Student: A glutamate sits in the middle of the helix this nanobody is modelled against, on a Type II toxin-antitoxin system RelE/ParE family toxin from Pseudomonadota.

The target is: MALQARVAARAANQVRKASEWWSVNRPSAANAIATDFGEAVSLLVEQPGIGAKYEGSRTVGVRRLFLSRVGYFIYYKAEDGFLHVLAFWHASRDHQPPL

The starting nanobody is: EVQLVESGGGLVQPGGSLRLSCAASGRTSIIRISAWYRQAPGKGRELVAGIISGGTTAYADSVKGRFTISRDNAKNTLYLQMNSLRPEDTAVYYCVAFEKKTKDPNWTYVLIIDYWGQGTLVTVSS

Backbone model:
Amino acid sequence: MALQARVAARAANQVRKASEWWSVNRPSAANAIATDFGEAVSLLVEQPGIGAKYEGSRTVGVRRLFLSRVGYFIYYKAEDGFLHVLAFWHASRDHQPPL
Amino acid sequence: EVQLVESGGGLVQPGGSLRLSCAASGRTSIIRISAWYRQAPGKGRELVAGIISGGTTAYADSVKGRFTISRDNAKNTLYLQMNSLRPEDTAVYYCVAFEKKTKDPNWTYVLIIDYWGQGTLVTVSS
């Protein structure tokens, strides 16, 4: 049974800001952020185990999925029938998201 | 109308290989063929492998390293290469496509519509 997706306000803002940057700076693929994020969440709600375990957080059970086209990780946790999207974070940043 | 047709299933010995194909026809501009599911006898359907528009691939733990999903966008065809097959891989395999939509201006997403193929049987037995 598919989980119900819940996107934390901080993560939703990170996706929105990434998408805005992309539409200006990569106009030939202006929708890549929204497309890849939405499609990835659609897979994650069906099988949350497809992302890698992430051990860099005090929060237990966090996983992350790398979106290769856009260079972002989706940080998430599956709990109690929900898929909680915790952060949307560019892989090239020299610090990890505060979770 | 969208039609998804799987092919390439059959009987194979343990350790063998099969390559599944899924071709889409009809109104294919509104869909993305994105995933393989399987259903073993007496079990529910499970995601085996997915590939998104940006090329990210994802696999169930039970098939990682043995199965490879790929997509030929020009032919609108999805593939599943299955190597090192085991009896527990015996199942009907289904191709799945998702409708391309964005629901929310805050980029929160929704899964809207699945399109399923008829299934192709894979039997792994000595």

How do they meet?

Tutor: All structures and binding outcomes here are computational estimates, and none has been measured. Numbering each chain sequentially, that glutamate is target E39. In the binder's CDR2 loop, S53 hydrogen-bonds to it and I52 rests against it. In CDR3, W107 lies on target V15 and A34.

Student: How does a round with binder substitutions I51W+W107E+T108Y fare?

Tutor: It is strongly disfavored by the calculation, with no reliable pose. I51 and T108 only graze the target, whereas W107 has nonpolar partners that a charged glutamate probably suits poorly. No single substitution is isolated, though.

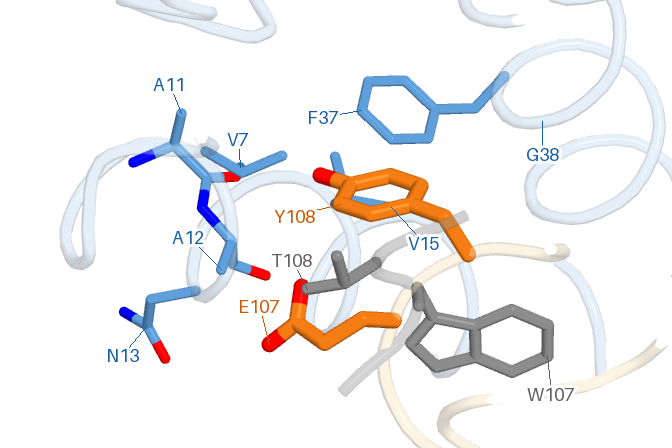
T108Y and W107E on the earlier pose near target V7, V15 and F37, with old side chains gray, new ones orange and target residues blue. Only one of the repeated predictions is pictured each time, with dashes for its possible hydrogen bonds; some don't hold up in repeat predictions, and the text doesn't count them.

Student: What about G50N+S53E+G55A in CDR2?

Tutor: That is predicted to be highly deleterious, and no convincing complex forms. Replacing the serine that bonds to target E39 with glutamate could set two negative charges together. The glycine positions may also lack room for side chains.

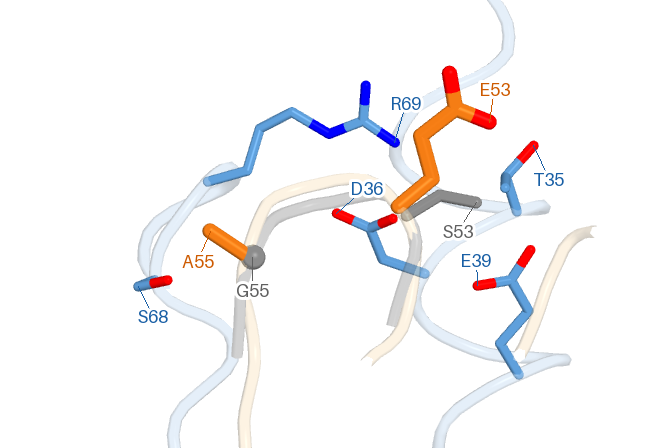
S53E and G55A on the earlier pose, near target E39 and S68.

Student: And K103F in CDR3?

Tutor: It is computed to be favorable and becomes the running best. Lysine has no stable partner, while phenylalanine settles against target F37 and G38. Covering that nonpolar surface seems to outweigh losing binder L111's contact with target S42.

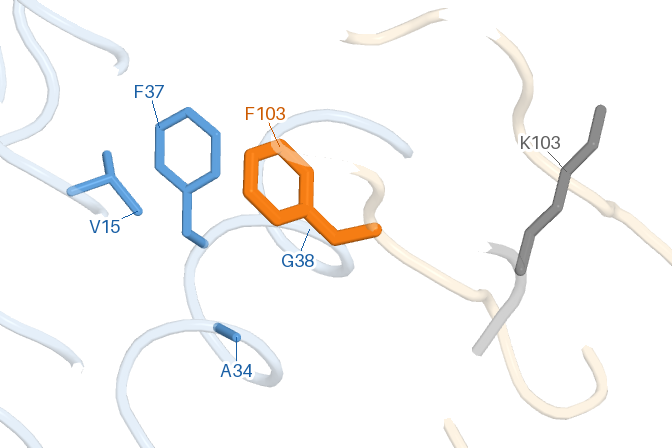
K103F beside target F37 and G38, with the old binder laid onto the new pose.

Student: What does adding G54W+A58I+W107F do?

Tutor: The calculation strongly disfavors it, leaving the pose uncertain. Binder A58 normally meets target I50, and W107 meets target V7 and F37. G54 skims target D36, E39 and R69, where tryptophan may not fit, but the effects are entangled.

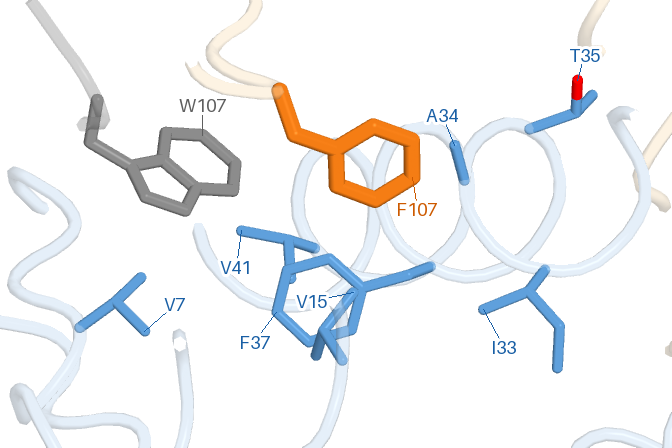
W107F on the earlier pose, near target V7, V15 and F37.

Student: How about G54Q+Y59A+F103I?

Tutor: It is computed to be very unfavorable. Q54 reaches target R69 and binder position 59 stays peripheral, but I103 gives up target F37 and G38 and only brushes A34. Losing the ring plausibly contributes.

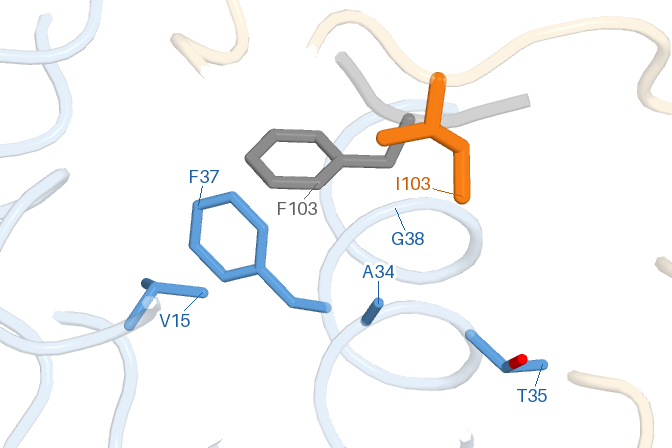
F103I near target A34, F37 and G38.

Student: And F103Y alone?

Tutor: That is predicted to be roughly neutral, so F103 stays. Tyrosine keeps the ring yet holds no consistent contact, so the contacts don't explain the tie.

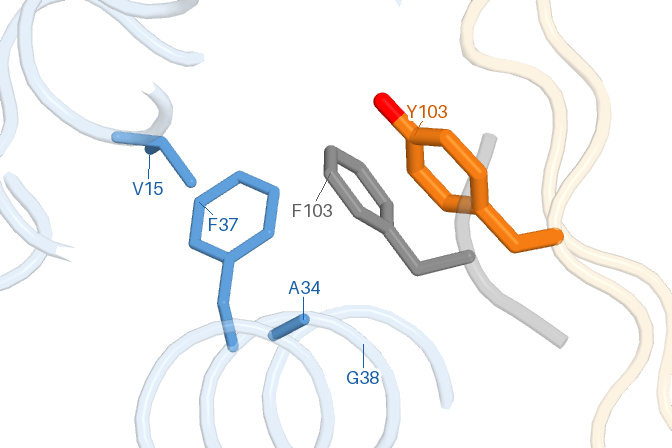
F103Y near target V15, F37 and G38.

Student: What happens with I52Y+G55H+P105W?

Tutor: It is heavily disfavored by the calculation, with no dependable placement. Binder I52 nestles among target D36, E39 and L43, while G55 and P105 lightly touch target S68 and A12, respectively. Three larger rings may crowd the interface.

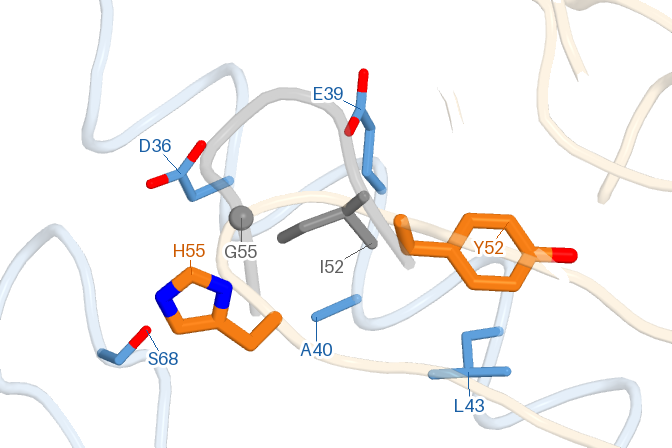
I52Y and G55H near target D36, E39, L43 and S68.

Student: What about A58I by itself?

Tutor: It is predicted to be deleterious. Isoleucine keeps target I50 and adds L43 and L65. Despite some gains elsewhere, binder Y37 loses its hydrogen bond to target E46, and binder I52 and T56 lose some packing. The extra bulk may displace these contacts.

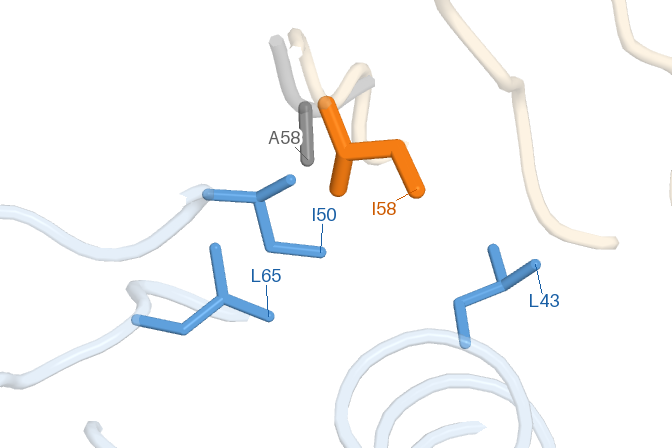
A58I among target L43, I50 and L65.

Student: And S53T+T56I+K100R?

Tutor: This round is computed to be very unfavorable and yields no trustworthy pose. Isoleucine lacks the hydroxyl that T56 offers target S68, and branching at binder position 53 could disturb the bonds to target E39. K100 has no regular partner to lose.

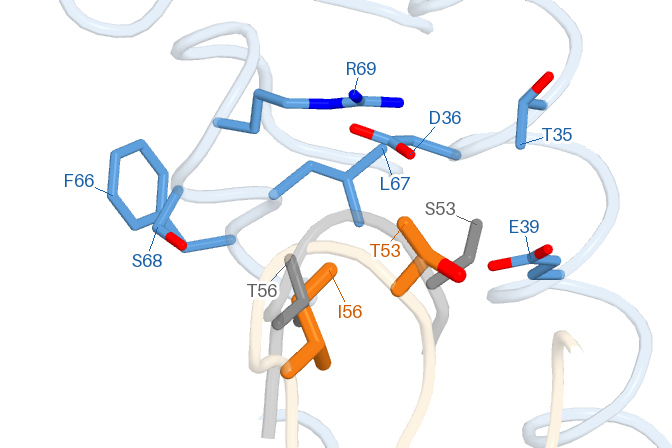
T56I and S53T near target E39, L67 and S68.

Student: How does I33T in CDR1 do?

Tutor: It is favored by the calculation and joins F103 in the running best. Isoleucine leans on target E39 and L43. Threonine keeps the L43 contact and hydrogen-bonds to E39, so its methyl and hydroxyl appear to suit this mixed surface. Binder F98 also gains target L43 and E46.

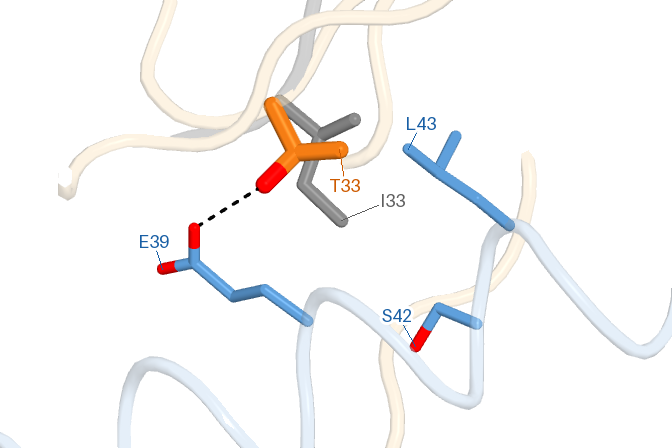
I33T beside target E39, S42 and L43.

Student: What of K101P in CDR3?

Tutor: It is predicted to be strongly deleterious. Unlike the unengaged lysine, proline meets target G38, E39 and S42. However, binder F98 loses target L43 and E46, and binder A60 loses target Q47. A stiffer loop may trade away more than it gains in this background.

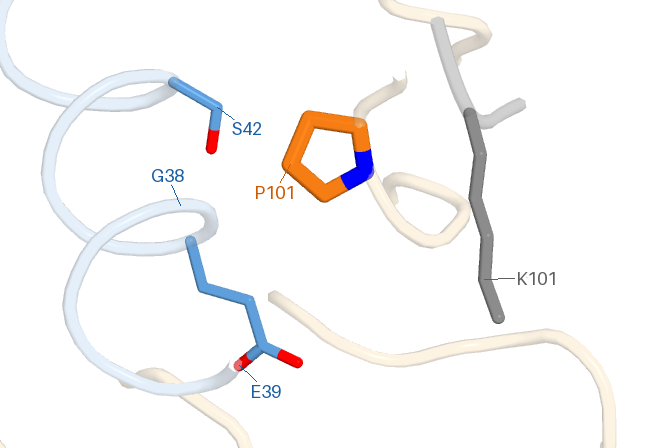
K101P beside target G38, E39 and S42.

Student: And T33I+K101P+L111R?

Tutor: Together they are predicted to be about neutral, leaving the running best unchanged. I33 exchanges the hydrogen bond for packing, P101 meets target E39 and S42, and R111 loses the leucine's contacts. Proline's cost apparently depends on the accompanying substitutions.

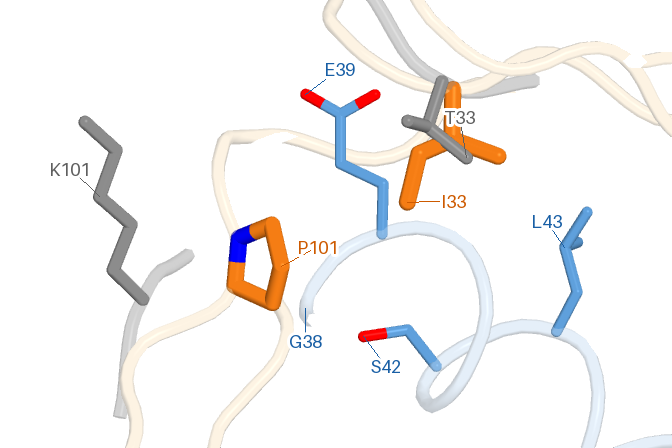
T33I and K101P near target G38, E39, S42 and L43.

Student: What about T33L?

Tutor: The calculation disfavors it sharply. Leucine retains target L43 but loses E39, and binder F98 and L111 lose packing too. Threonine and isoleucine both branch next to the backbone, a shape that may help them reach both target residues.

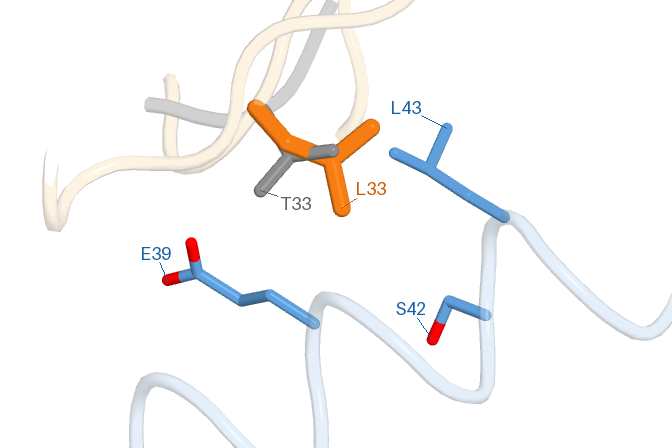
T33L beside target E39, S42 and L43.

Student: And L111R alone?

Tutor: It is computed to be very unfavorable. Leucine lies against target E39 and has a backbone hydrogen bond with target S42. Arginine keeps neither, and binder F98 loses its packing. Since the neutral triple also contains R111, the penalty seems to depend on context.

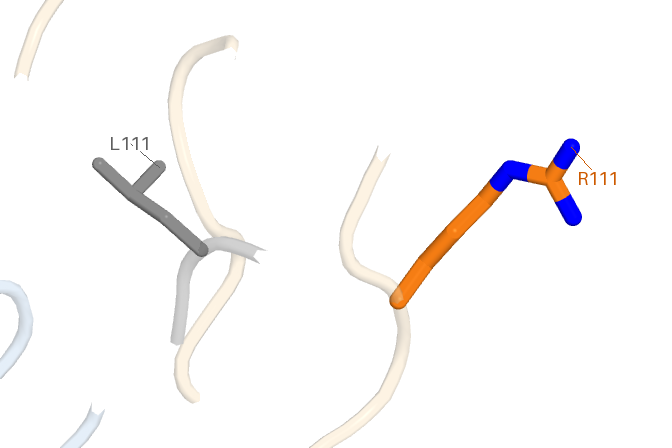
L111R, with the old binder laid onto the new pose.

Student: How does R32Y+Y109V+L111Q fare?

Tutor: It is predicted to be highly deleterious. Y32 touches target E39 but cannot replace arginine's salt bridge. The shorter V109 loses target T35, and Q111 loses target E39 and S42. Any of these could matter.

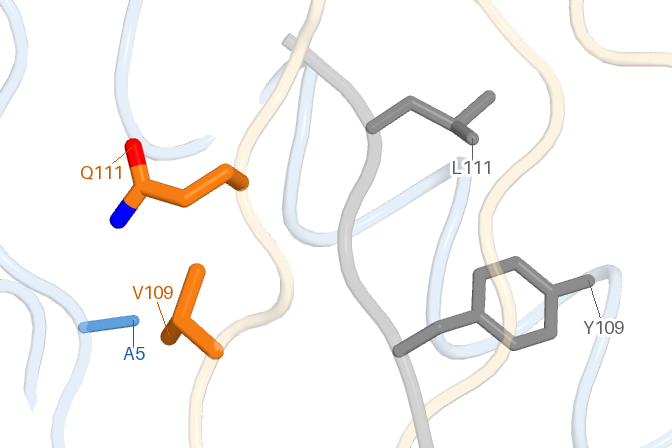
Y109V and L111Q near target A5, with the old binder laid onto the new pose.

Student: What about T33I+K101P+I112P?

Tutor: That is predicted to be beneficial and becomes the running best. I33 sits on target E39 and L43, and P101 on target G38 and E39. Binder position 112, previously out of contact, just grazes target S42. Binder Y109 gains target A5 and V41, although binder F98 loses packing. The prolines may reshape CDR3, but the credit belongs to the set.

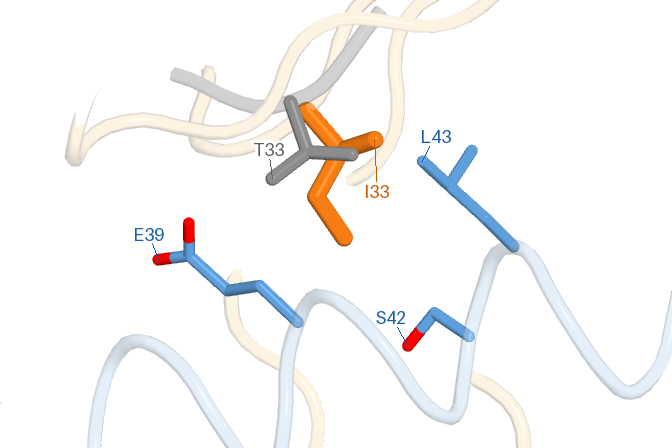
T33I beside target E39, S42 and L43.

Student: And I51E in CDR2?

Tutor: It is strongly disfavored by the calculation. Either side chain only brushes target L43, yet the binder shifts, pulling its I33 off target E39 and L43 and breaking its Y37 bond to target E46. Isoleucine may support the loop from within, where a charge would fit badly.

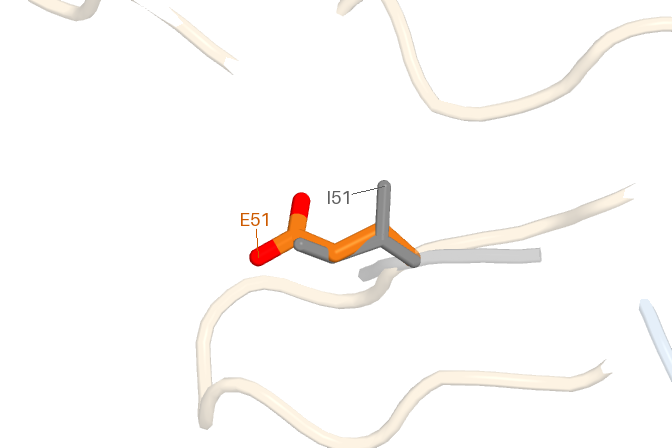
Close-up of I51E in the binder.

Student: What does W107F do alone?

Tutor: It is computed to be about neutral, so W107 stays. Both rings contact target V7, A12, V15 and F37, suggesting that the smaller one covers this nonpolar patch adequately.

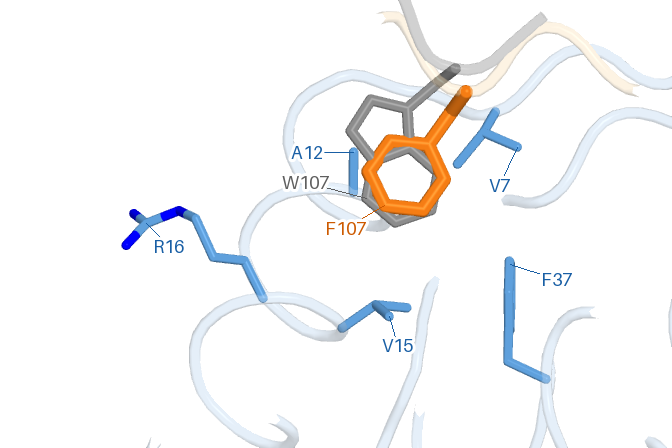
W107F among target V7, A12, V15 and F37.

Student: And Y59L+F98N+P101D?

Tutor: That is computed to be very unfavorable. Binder position 59 remains marginal, N98 loses a faint touch on target E46, and D101 gives up target G38 and E39. Aspartate may be repelled by that glutamate, though its effect is not isolated.

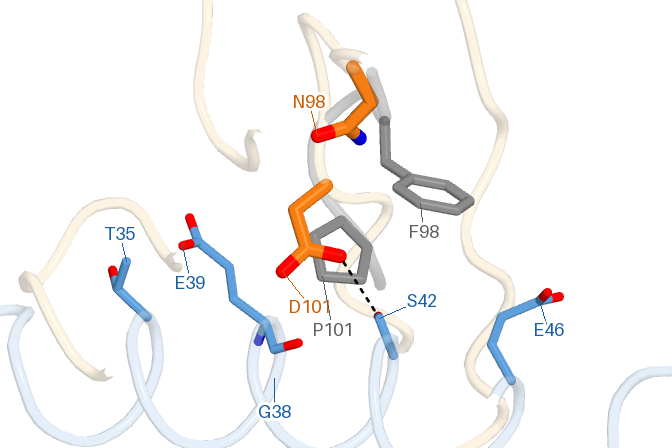
P101D and F98N near target G38, E39 and E46.

Student: Which design ranks highest overall?

Tutor: The one carrying K101P+K103F+I112P, which the calculation favors far above the start, with a confidently modelled interface.

Its sequence is: EVQLVESGGGLVQPGGSLRLSCAASGRTSIIRISAWYRQAPGKGRELVAGIISGGTTAYADSVKGRFTISRDNAKNTLYLQMNSLRPEDTAVYYCVAFEKPTFDPNWTYVLPIDYWGQGTLVTVSS

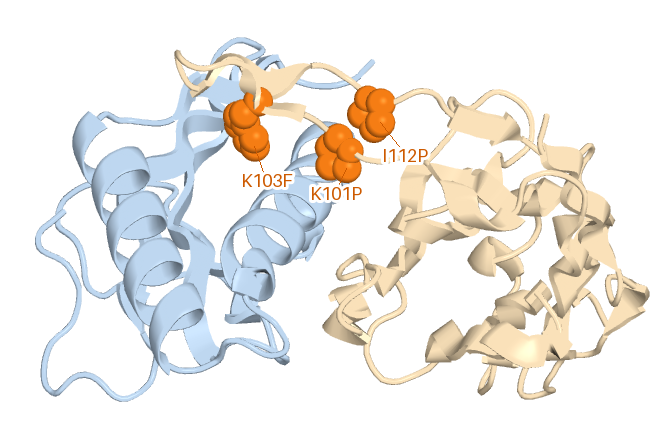
The final complex, with the target pale blue, the binder pale orange and side chains that differ from the start as orange spheres.

Student: So what does this target want from a binder?

Tutor: The predictions favor surrounding target E39 with a salt bridge from binder R32, hydrogen bonds from a small S53, and packing from I52. Binder position 33 suits threonine, or isoleucine alongside the two CDR3 prolines.

They also favor aromatic rings on the nonpolar patch around target V7 and F37: phenylalanine or tyrosine at binder 103, and tryptophan or phenylalanine at 107. In the best model, binder Y37, T56 and Y109 hydrogen-bond to target E46, S68 and S42, respectively, and binder D61 pairs with target R63, though no single substitution tests these.

In the binder, the predictions argue against leucine at 33, glutamate at 51, isoleucine in place of the small A58, and K101P or L111R alone. Enlarging the CDR2 glycines also looks risky, although that evidence comes only from combined substitutions.